A glutamate on a β-strand marks this site on a SnoaL-like domain-containing protein from Actinomycetota, where a nanobody meets the sheet and an adjoining helix. All structures and binding effects described here are computational estimates that await experimental testing.

Target sequence: MTTSEMATVLAWHDALNAGDIDTLLRLSSDDIEIGDAHGAGQGHVALRDWAQSLGATVEAGRIYVNDGVVVVEERITSPAGESRSAASAFRVVHDHVTSVFRHDDLAAALAATELTEADLTG

Starting nanobody: QVQLVESGGGVVQTGDSLMLSCTVSGHISRNSLLGWFRQTPRKQREFVAAIFSVGGSKIYGNSVKGRFTVSRDNAKNMVYLRMNSLKPEDTAVYFCAVARSAFGRFLSPEGYPYWGQGTQVTVSS

Predicted complex (target, then binder):
Amino acid sequence: MTTSEMATVLAWHDALNAGDIDTLLRLSSDDIEIGDAHGAGQGHVALRDWAQSLGATVEAGRIYVNDGVVVVEERITSPAGESRSAASAFRVVHDHVTSVFRHDDLAAALAATELTEADLTG
Amino acid sequence: QVQLVESGGGVVQTGDSLMLSCTVSGHISRNSLLGWFRQTPRKQREFVAAIFSVGGSKIYGNSVKGRFTVSRDNAKNMVYLRMNSLKPEDTAVYFCAVARSAFGRFLSPEGYPYWGQGTQVTVSS
């Protein structure tokens, strides 16, 4: 069963992987906050710059959802073919992503968001 | 109610290190986001760093990445900001702030309902 939050985040990931910046921005609030181990930024300009500099494919794995919070397990594959695991925590409000933070792993993302295995979808 | 008290500010020279501490008292959620902001006169508060209370993920502002380290001691209800390679542009009042980690806003002061009174850091050339 797909929730509104889950559908928004899946579309966001699809847009990111397709390089579809216009769709990515439409799925994101004007004041979206983006963070990872390398830095943080706010707004559509920051999101565009982050997406255009990514250079990697982000495949979604397990997805956890509760009350506007979505955690996505991610496999990030570089152009050279090397992969690493991570997990991103999303806040979704009215079908728009308002924040995203990439944690080092799924356990960290679940801990930060208070999501548990009971929140696993699918 | 939650109270935050910063300490450790002072006057230092360019290139020096300094460690700020924030004592958190009162009841806070186990899943708190503990942040540091700074402010110069006539400017808005600038995000410096934050740490998730559970999981331990850290966020750094671009201007301090690689030089500053945020950490915490849950047993003492303390959060720390270690500032290395200080520059004159780091001169500011530094504020400790707390929010629930699931709030979704981590870079903006409006995402943090609880604030300390601040501690002055002055970096001389």
């Amino acid at each position: 069963m797909t929730t509104s939050e889950m559908a928004t985040v899946l579309a966001w990931h699809d847009a990111l992987n397709a390089g579809d910046i216009d769709t990515l921005l439409r799925l994101s609030s004007d004041d979206i906050e983006i963070g990872d181990a390398h830095g943080a930024g706010q707004g559509h300009v920051a999101l565009r710059d982050w997406a255009q500099s990514l250079g990697a494919t982000v495949e979604a794995g397990r997805i956890y959802v509760n009350d506007g919070v979505v955690v996505v397990e991610e496999r990030i594959t570089s152009p050279a073919g090397e992969s690493r695991s991570a997990a991103s925590a999303f806040r979704v409000v009215h079908d728009h992503v308002t924040s995203v933070f990439r944690h080092d792993d799924l356990a960290a993302a679940l801990a930060a968001t208070e999501l548990t295995e009971a929140d696993l979808t699918g | 109610q939650v109270q935050l008290v910063e300490s450790g500010g002072g006057v230092v020279q360019t290139g020096d290190s300094l460690m700020l501490s924030c004592t958190v008292s009162g009841h806070i959620s186990r899943n708190s986001l503990l942040g540091w902001f700074r402010q110069t006169p006539r400017k808005q508060r600038e995000f410096v760093a934050a740490i998730f209370s559970v999981g331990g993920s850290k966020i750094y502002g671009n201007s301090v990445k690689g030089r500053f380290t945020v950490s915490r001691d849950n047993a003492k209800n303390m959060v720390y900001l270690r500032m290395n390679s200080l520059k004159p542009e780091d001169t500011a009042v530094y504020f400790c702030a707390v929010a629930r980690s699931a709030f979704g806003r981590f870079l903006s002061p409006e995402g943090y309902p609880y604030w300390g009174q601040g501690t002055q850091v002055t970096v001389s050339s």

Numbering is sequential along each chain, without an antibody scheme. Substitutions always belong to the binder, and each candidate is compared with the parent sequence, the best design so far.

Candidate 1 combines G55I and S57A in CDR2 with L107F in CDR3. Binder G55 grazes the target helix, S57 contacts target F101 and H103, and L107 lies against target E33, A40 and G41. With these included, the binder is predicted to fall far short of the parent sequence. No reliable pose emerges, so crowding by the larger side chains is only a possibility.

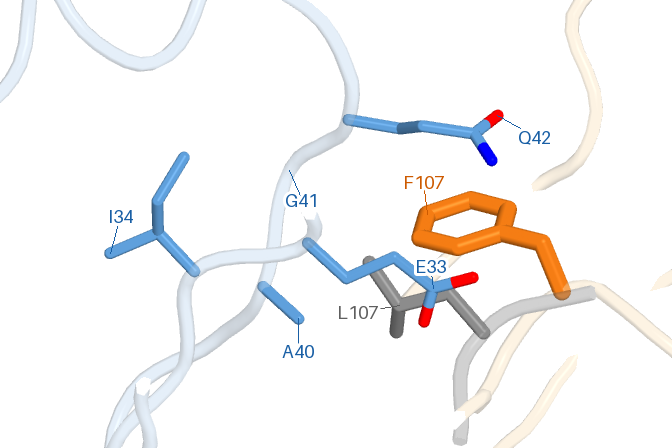
L107F near target E33, A40 and G41, with the old side chain gray, the new one orange and target residues blue. Throughout, dashed lines are the polar contacts of just the one model drawn; a bond that most other predictions lack is treated as absent in the text.

Candidate 2 carries R105N and F106Y in CDR3. Binder R105 forms salt bridges with target D31 and E33, while F106 rests on target E33, I34, G35 and F101. Introducing the pair sharply decreases predicted affinity. The model finds no convincing placement, perhaps because neutral asparagine cannot replace the salt bridges.

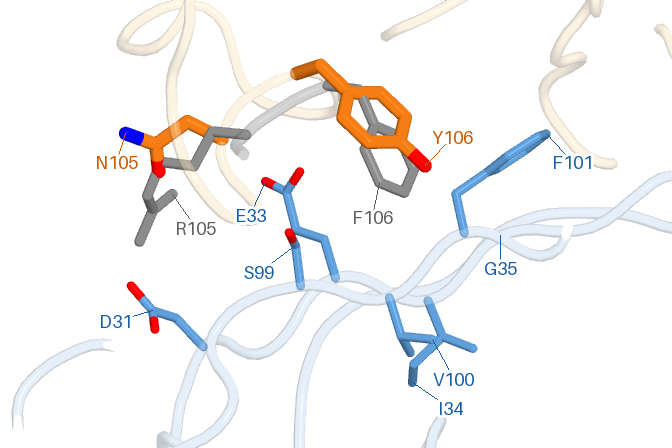
R105N and F106Y overlaid on the earlier pose, with target D31, E33 and F101.

Candidate 3 pairs F106Y with F103Y, at a CDR3 position that only brushes target R91. Here the computed binding is essentially flat, and the parent sequence stays. Binder Y103 remains peripheral, while Y106 keeps the backbone hydrogen bond to target E33 but packs only on target F101. Tyrosine seems tolerable here, which points toward R105N in candidate 2.

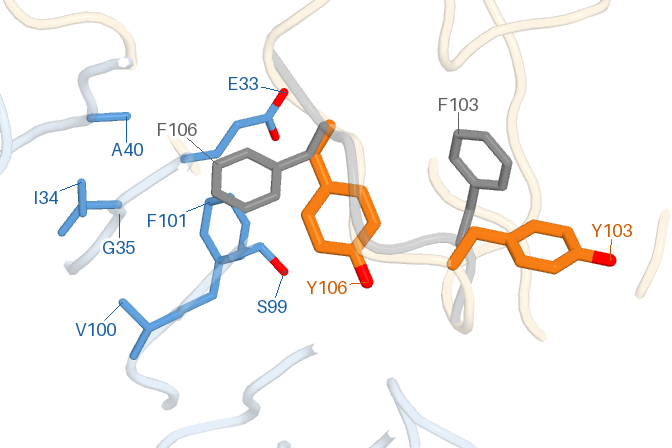
F103Y and F106Y, with target E33, G35 and F101.

Candidate 4 brings V54A, R105E and F106K. Binder V54 touches target A111 in the helix, while R105 and F106 both meet target E33. So long as these are present, the binder is expected to underperform the parent sequence badly. No dependable pose results. Plausibly, glutamate repels the target's acidic pair and lysine suits an aromatic contact poorly.

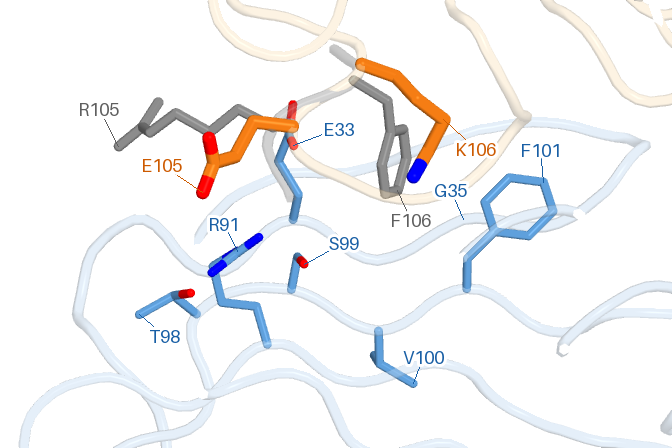
R105E and F106K, with target E33, G35 and F101.

Candidate 5 joins G55L and S57K to F106Y, altering a glycine beside the target helix, a serine bonded to target H103 and the ring on target F101. Introducing them greatly lowers modelled affinity, and docking is uncertain. Since F106Y was tolerated earlier, the larger CDR2 side chains are the likelier cause.

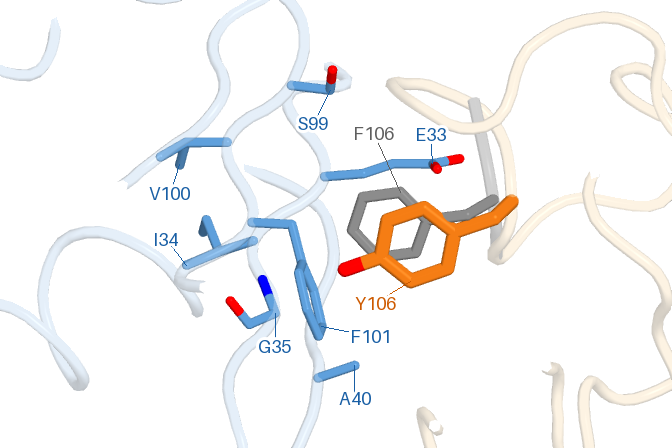
F106Y overlaid on the earlier pose, with target E33, G35 and F101.

Candidate 6 contains N31L in CDR1 and S101T in CDR3. Binder N31 hydrogen-bonds to target E114, and S101 to the backbone of target A112. The prediction is that binding goes up, and this becomes the parent sequence. Binder L31 makes no lasting contact, but T101 packs on target E114 and binder R30 gains a salt bridge to it. That ion pair may outweigh the lost hydrogen bonds, though neither substitution is tested alone.

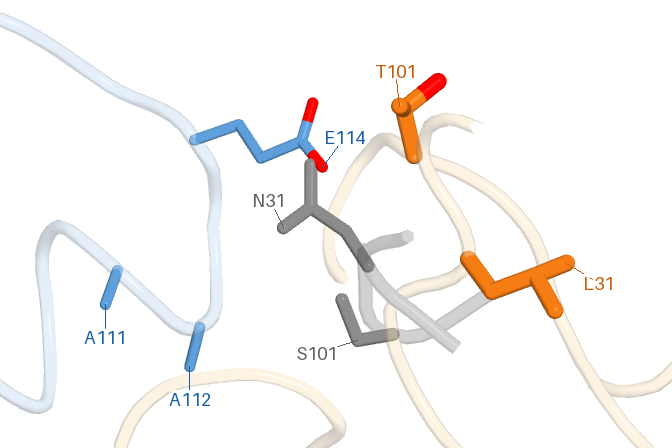
N31L and S101T, with target A111, A112 and E114.

Candidate 7 makes F52Y in CDR2 and R105W. Binder F52 lies against target F101, H103 and A112, and R105 pairs with target D31 and E33. With both included, the binder is predicted to trail the parent sequence by far. Binder Y52 keeps the same neighbours, whereas W105 touches the acids without balancing their charge, the more evident loss.

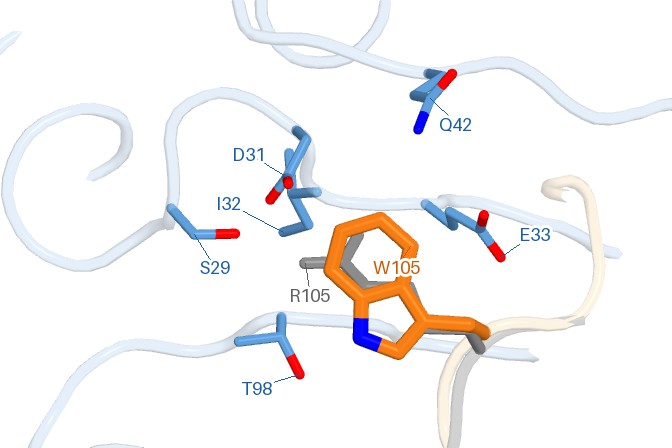
R105W, with target D31 and E33.

Candidate 8 combines I59S, R105L and S108L. Binder I59 in CDR2 packs on target F101, R105 holds the acidic pair, and S108 in CDR3 hydrogen-bonds to target E33 and Q42. Introducing these markedly weakens predicted binding. Binder S59 gains bonds to the backbone of target D36 and G39, but the leucines forfeit the salt bridges and the serine's hydrogen bonds, and binder F106 leaves target I34. Hydrocarbon appears a poor match for this polar patch.

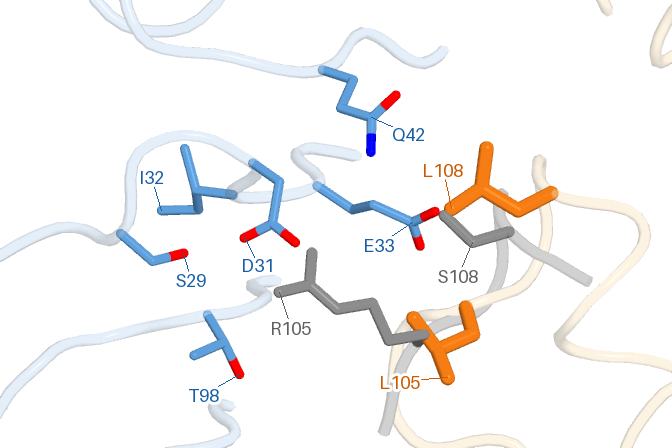
R105L and S108L, with target D31, E33 and Q42.

Candidate 9 carries S57R and F106Y, where both original residues touch target F101 and the serine also bonds to target H103. Computed binding is steeply down, with no trustworthy pose. As with lysine, a long cation may fit poorly at binder position 57.

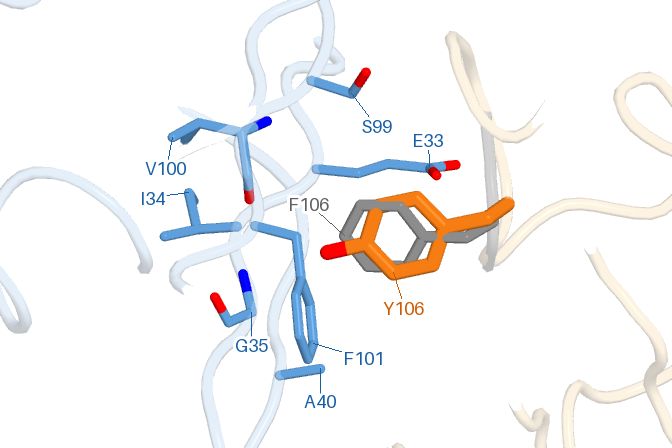
F106Y overlaid on the earlier pose, with target I34, G35 and F101.

Candidate 10 has F103Y and R105F. In this parent, binder F103 spreads across target V69, A89, F90, R91, S99, F101 and T113, while R105 keeps its salt bridges. With this pair, the binder is expected to lag far behind the parent sequence. Binder Y103 retains only target T113, and F105 meets the acids without a charge. Either loss could matter.

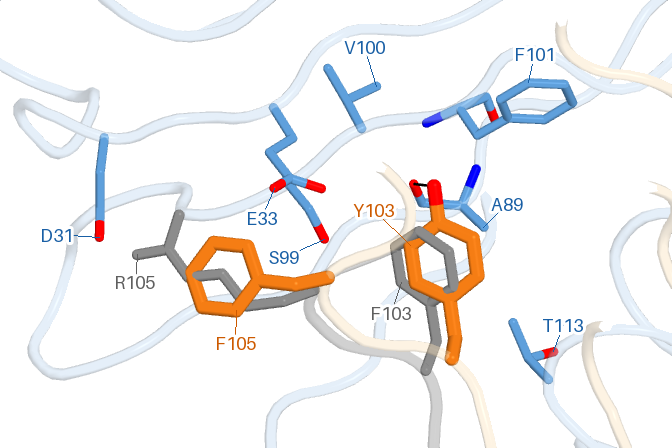
F103Y and R105F, with target D31, E33, A89 and T113.

Candidate 11 pairs K58T with F103A. Binder K58 in CDR2 skims target D36 and F101, while F103 has the broad contact just described. Introducing both increases predicted affinity, and they are carried forward. Binder T58 stays marginal, A103 touches target V69 and T113, and S57 loses its bond to target H103. Binder S32 and A102 now reach target A112, the latter through a backbone hydrogen bond. Removing the ring may let the loops settle against the helix, although K58T could contribute.

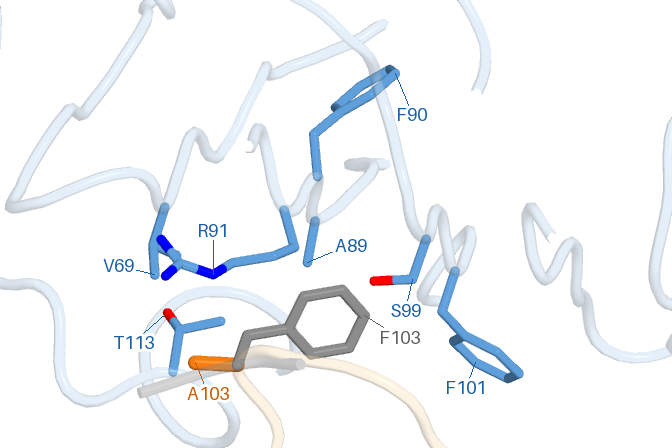
F103A, with target V69, R91, F101 and T113.

Candidate 12 makes F106N and S108N, replacing the ring on the target sheet and the hydroxyl bonded to target E33 and Q42. The modelled verdict is that binding is far down. No clear pose forms, possibly because a small amide cannot cover the surface that the ring does.

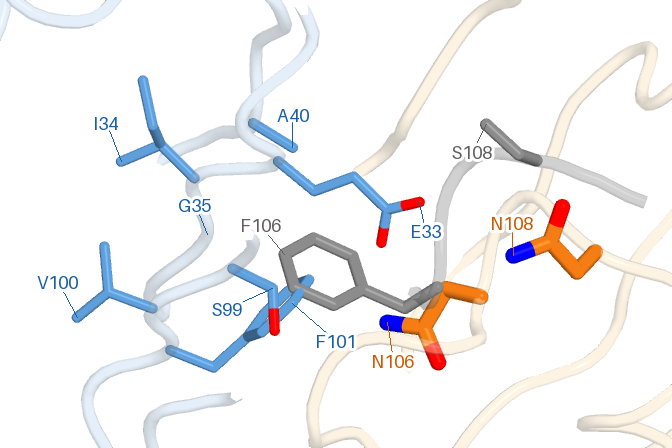
F106N and S108N, with target E33, I34 and F101.

Candidate 13 contains F52L, R100K and S108R. Binder F52 contacts target F101, H103 and A112, R100 in CDR3 grazes target E114, and S108 bonds to target E33 and Q42. With all three, the binder is predicted to perform much worse than the parent sequence. Binder K100 changes little, but L52 keeps only target F101, and R108 touches target E33 without hydrogen bonding. A complementary charge apparently cannot make up for lost fit.

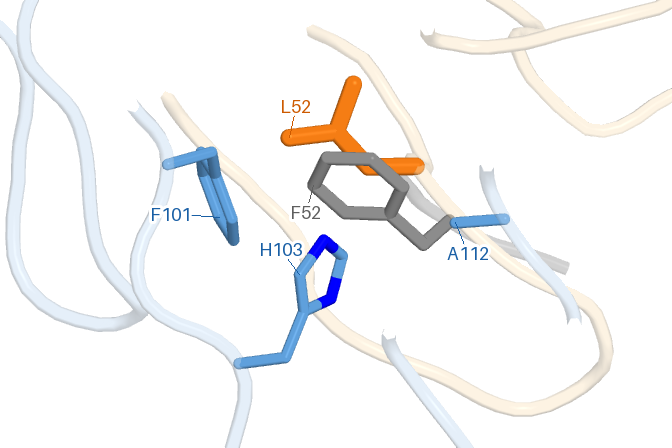
F52L, with target F101, H103 and A112.

Candidate 14 brings S32T, F106D and S108Q. Binder S32 in CDR1 rests on target A112, while F106 and S108 both engage target E33. Introducing these greatly reduces computed affinity and leaves the pose unresolved. Aspartate both removes the ring and sets an acid near target E33, a plausible double penalty.

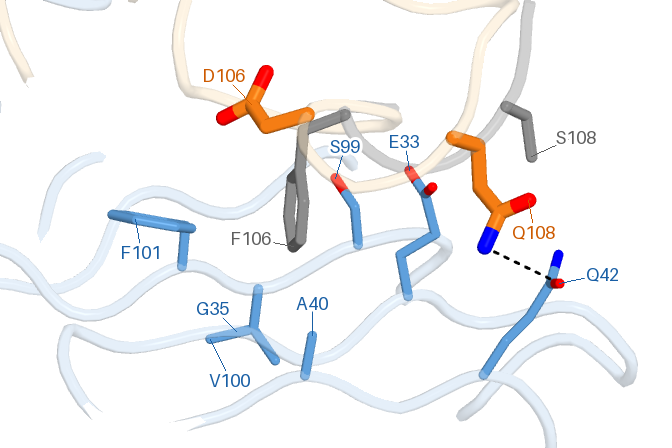
F106D and S108Q, with target E33, Q42 and F101.

Candidate 15 carries F106I and L107V. Binder F106 covers target E33 through G35, V100 and F101, and L107 covers target E33, A40 and G41. Predicted binding is sharply down. Both backbone bonds to target E33 survive, but I106 packs only on target F101 and V107 only on target E33. New hydrogen bonds form to target A40 and H103, while contacts with target A112 and E114 are lost. These β-branched side chains probably lack the necessary reach.

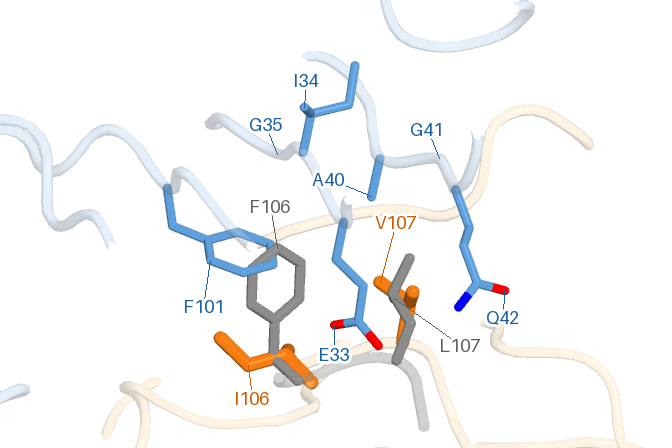
F106I and L107V, with target E33, A40, G41 and F101.

Candidate 16 makes A103V and G104L in CDR3. Binder A103 touches target V69 and T113, and the G104 backbone bonds to target S99. With these included, the binder is expected to fall well below the parent sequence. Binder V103 trades target V69 for A89, L104 keeps the bond and adds target R91, and binder S32 leaves target A112. Added bulk may shift the binder away from the helix.

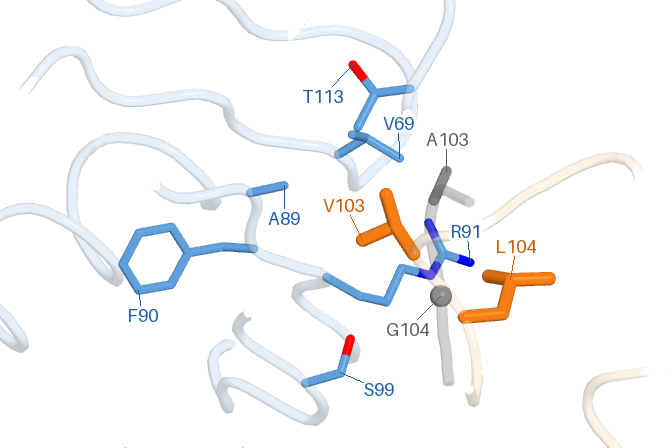
A103V and G104L, with target V69, A89, R91 and S99.

Candidate 17 combines S53N, G55D and S57T in CDR2. Binder S53 and G55 have no stable target contact, and S57 touches target F101. Introducing the three raises predicted affinity, giving a new parent sequence. Binder T57 adds packing on target A37, N53 makes no steady contact, and D55 lies near the like-charged target D104. Binder S32 gains a hydrogen bond to target A112, R100 a salt bridge to target E114, and T101 contact with target T113, while F52 leaves target A112. These gains may outweigh the repulsion, but no single substitution can be credited.

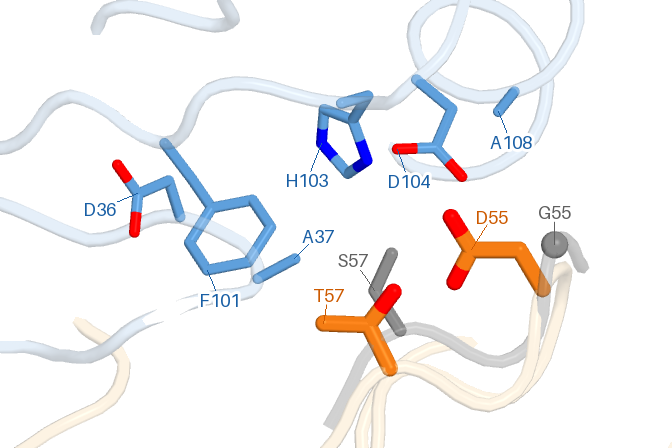
G55D and S57T, with target A37, F101 and D104.

Candidate 18 has V54L and I59S. Binder V54 packs on target A111, and I59 on target A40 and F101. The computed call is that binding is far down. Without a credible pose, crowding at the helix cannot be distinguished from lost hydrophobic packing.

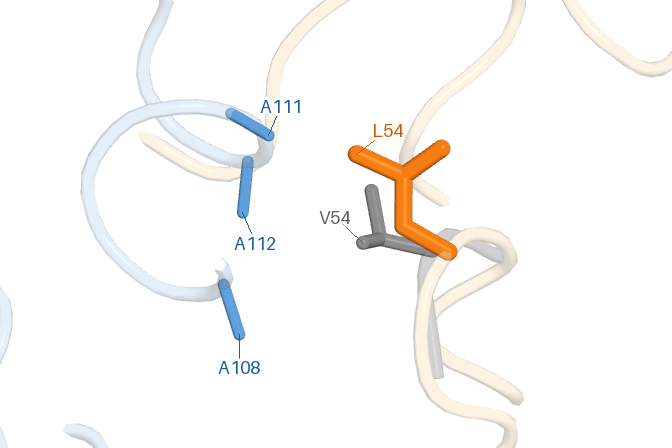
V54L, with target A108, A111 and A112.

The best design overall is candidate 17, carrying N31L, S53N, G55D, S57T, K58T, S101T and F103A. Its interface is modelled with confidence, and it is predicted to bind far better than the starting nanobody.

Final sequence: QVQLVESGGGVVQTGDSLMLSCTVSGHISRLSLLGWFRQTPRKQREFVAAIFNVDGTTIYGNSVKGRFTVSRDNAKNMVYLRMNSLKPEDTAVYFCAVARTAAGRFLSPEGYPYWGQGTQVTVSS

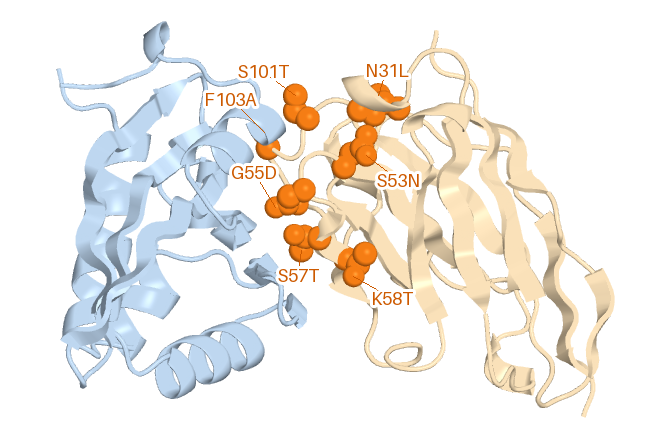
The final complex, with the target pale blue, the binder pale orange and side chains that differ from the start as orange spheres.

The predictions favor a binder whose CDR3 backbone hydrogen-bonds to target E33, supported by arginine at binder position 105 for the acidic pair, an aromatic ring at 106, leucine at 107 and serine's small hydroxyl at 108. Around target F101, they favor binder F52, a compact residue such as T57, and hydrophobic I59, with V54 against the helix. Small residues at binder positions 103 and 104 accompany close contact with target A112, and binder R100 supplies a counter-charge for target E114. They disfavor removing the charge at binder position 105, losing the ring at 106, enlarging 108, and placing long cations at 57 or bulky hydrophobes at 55. Because every candidate changes several residues, these preferences remain inferences.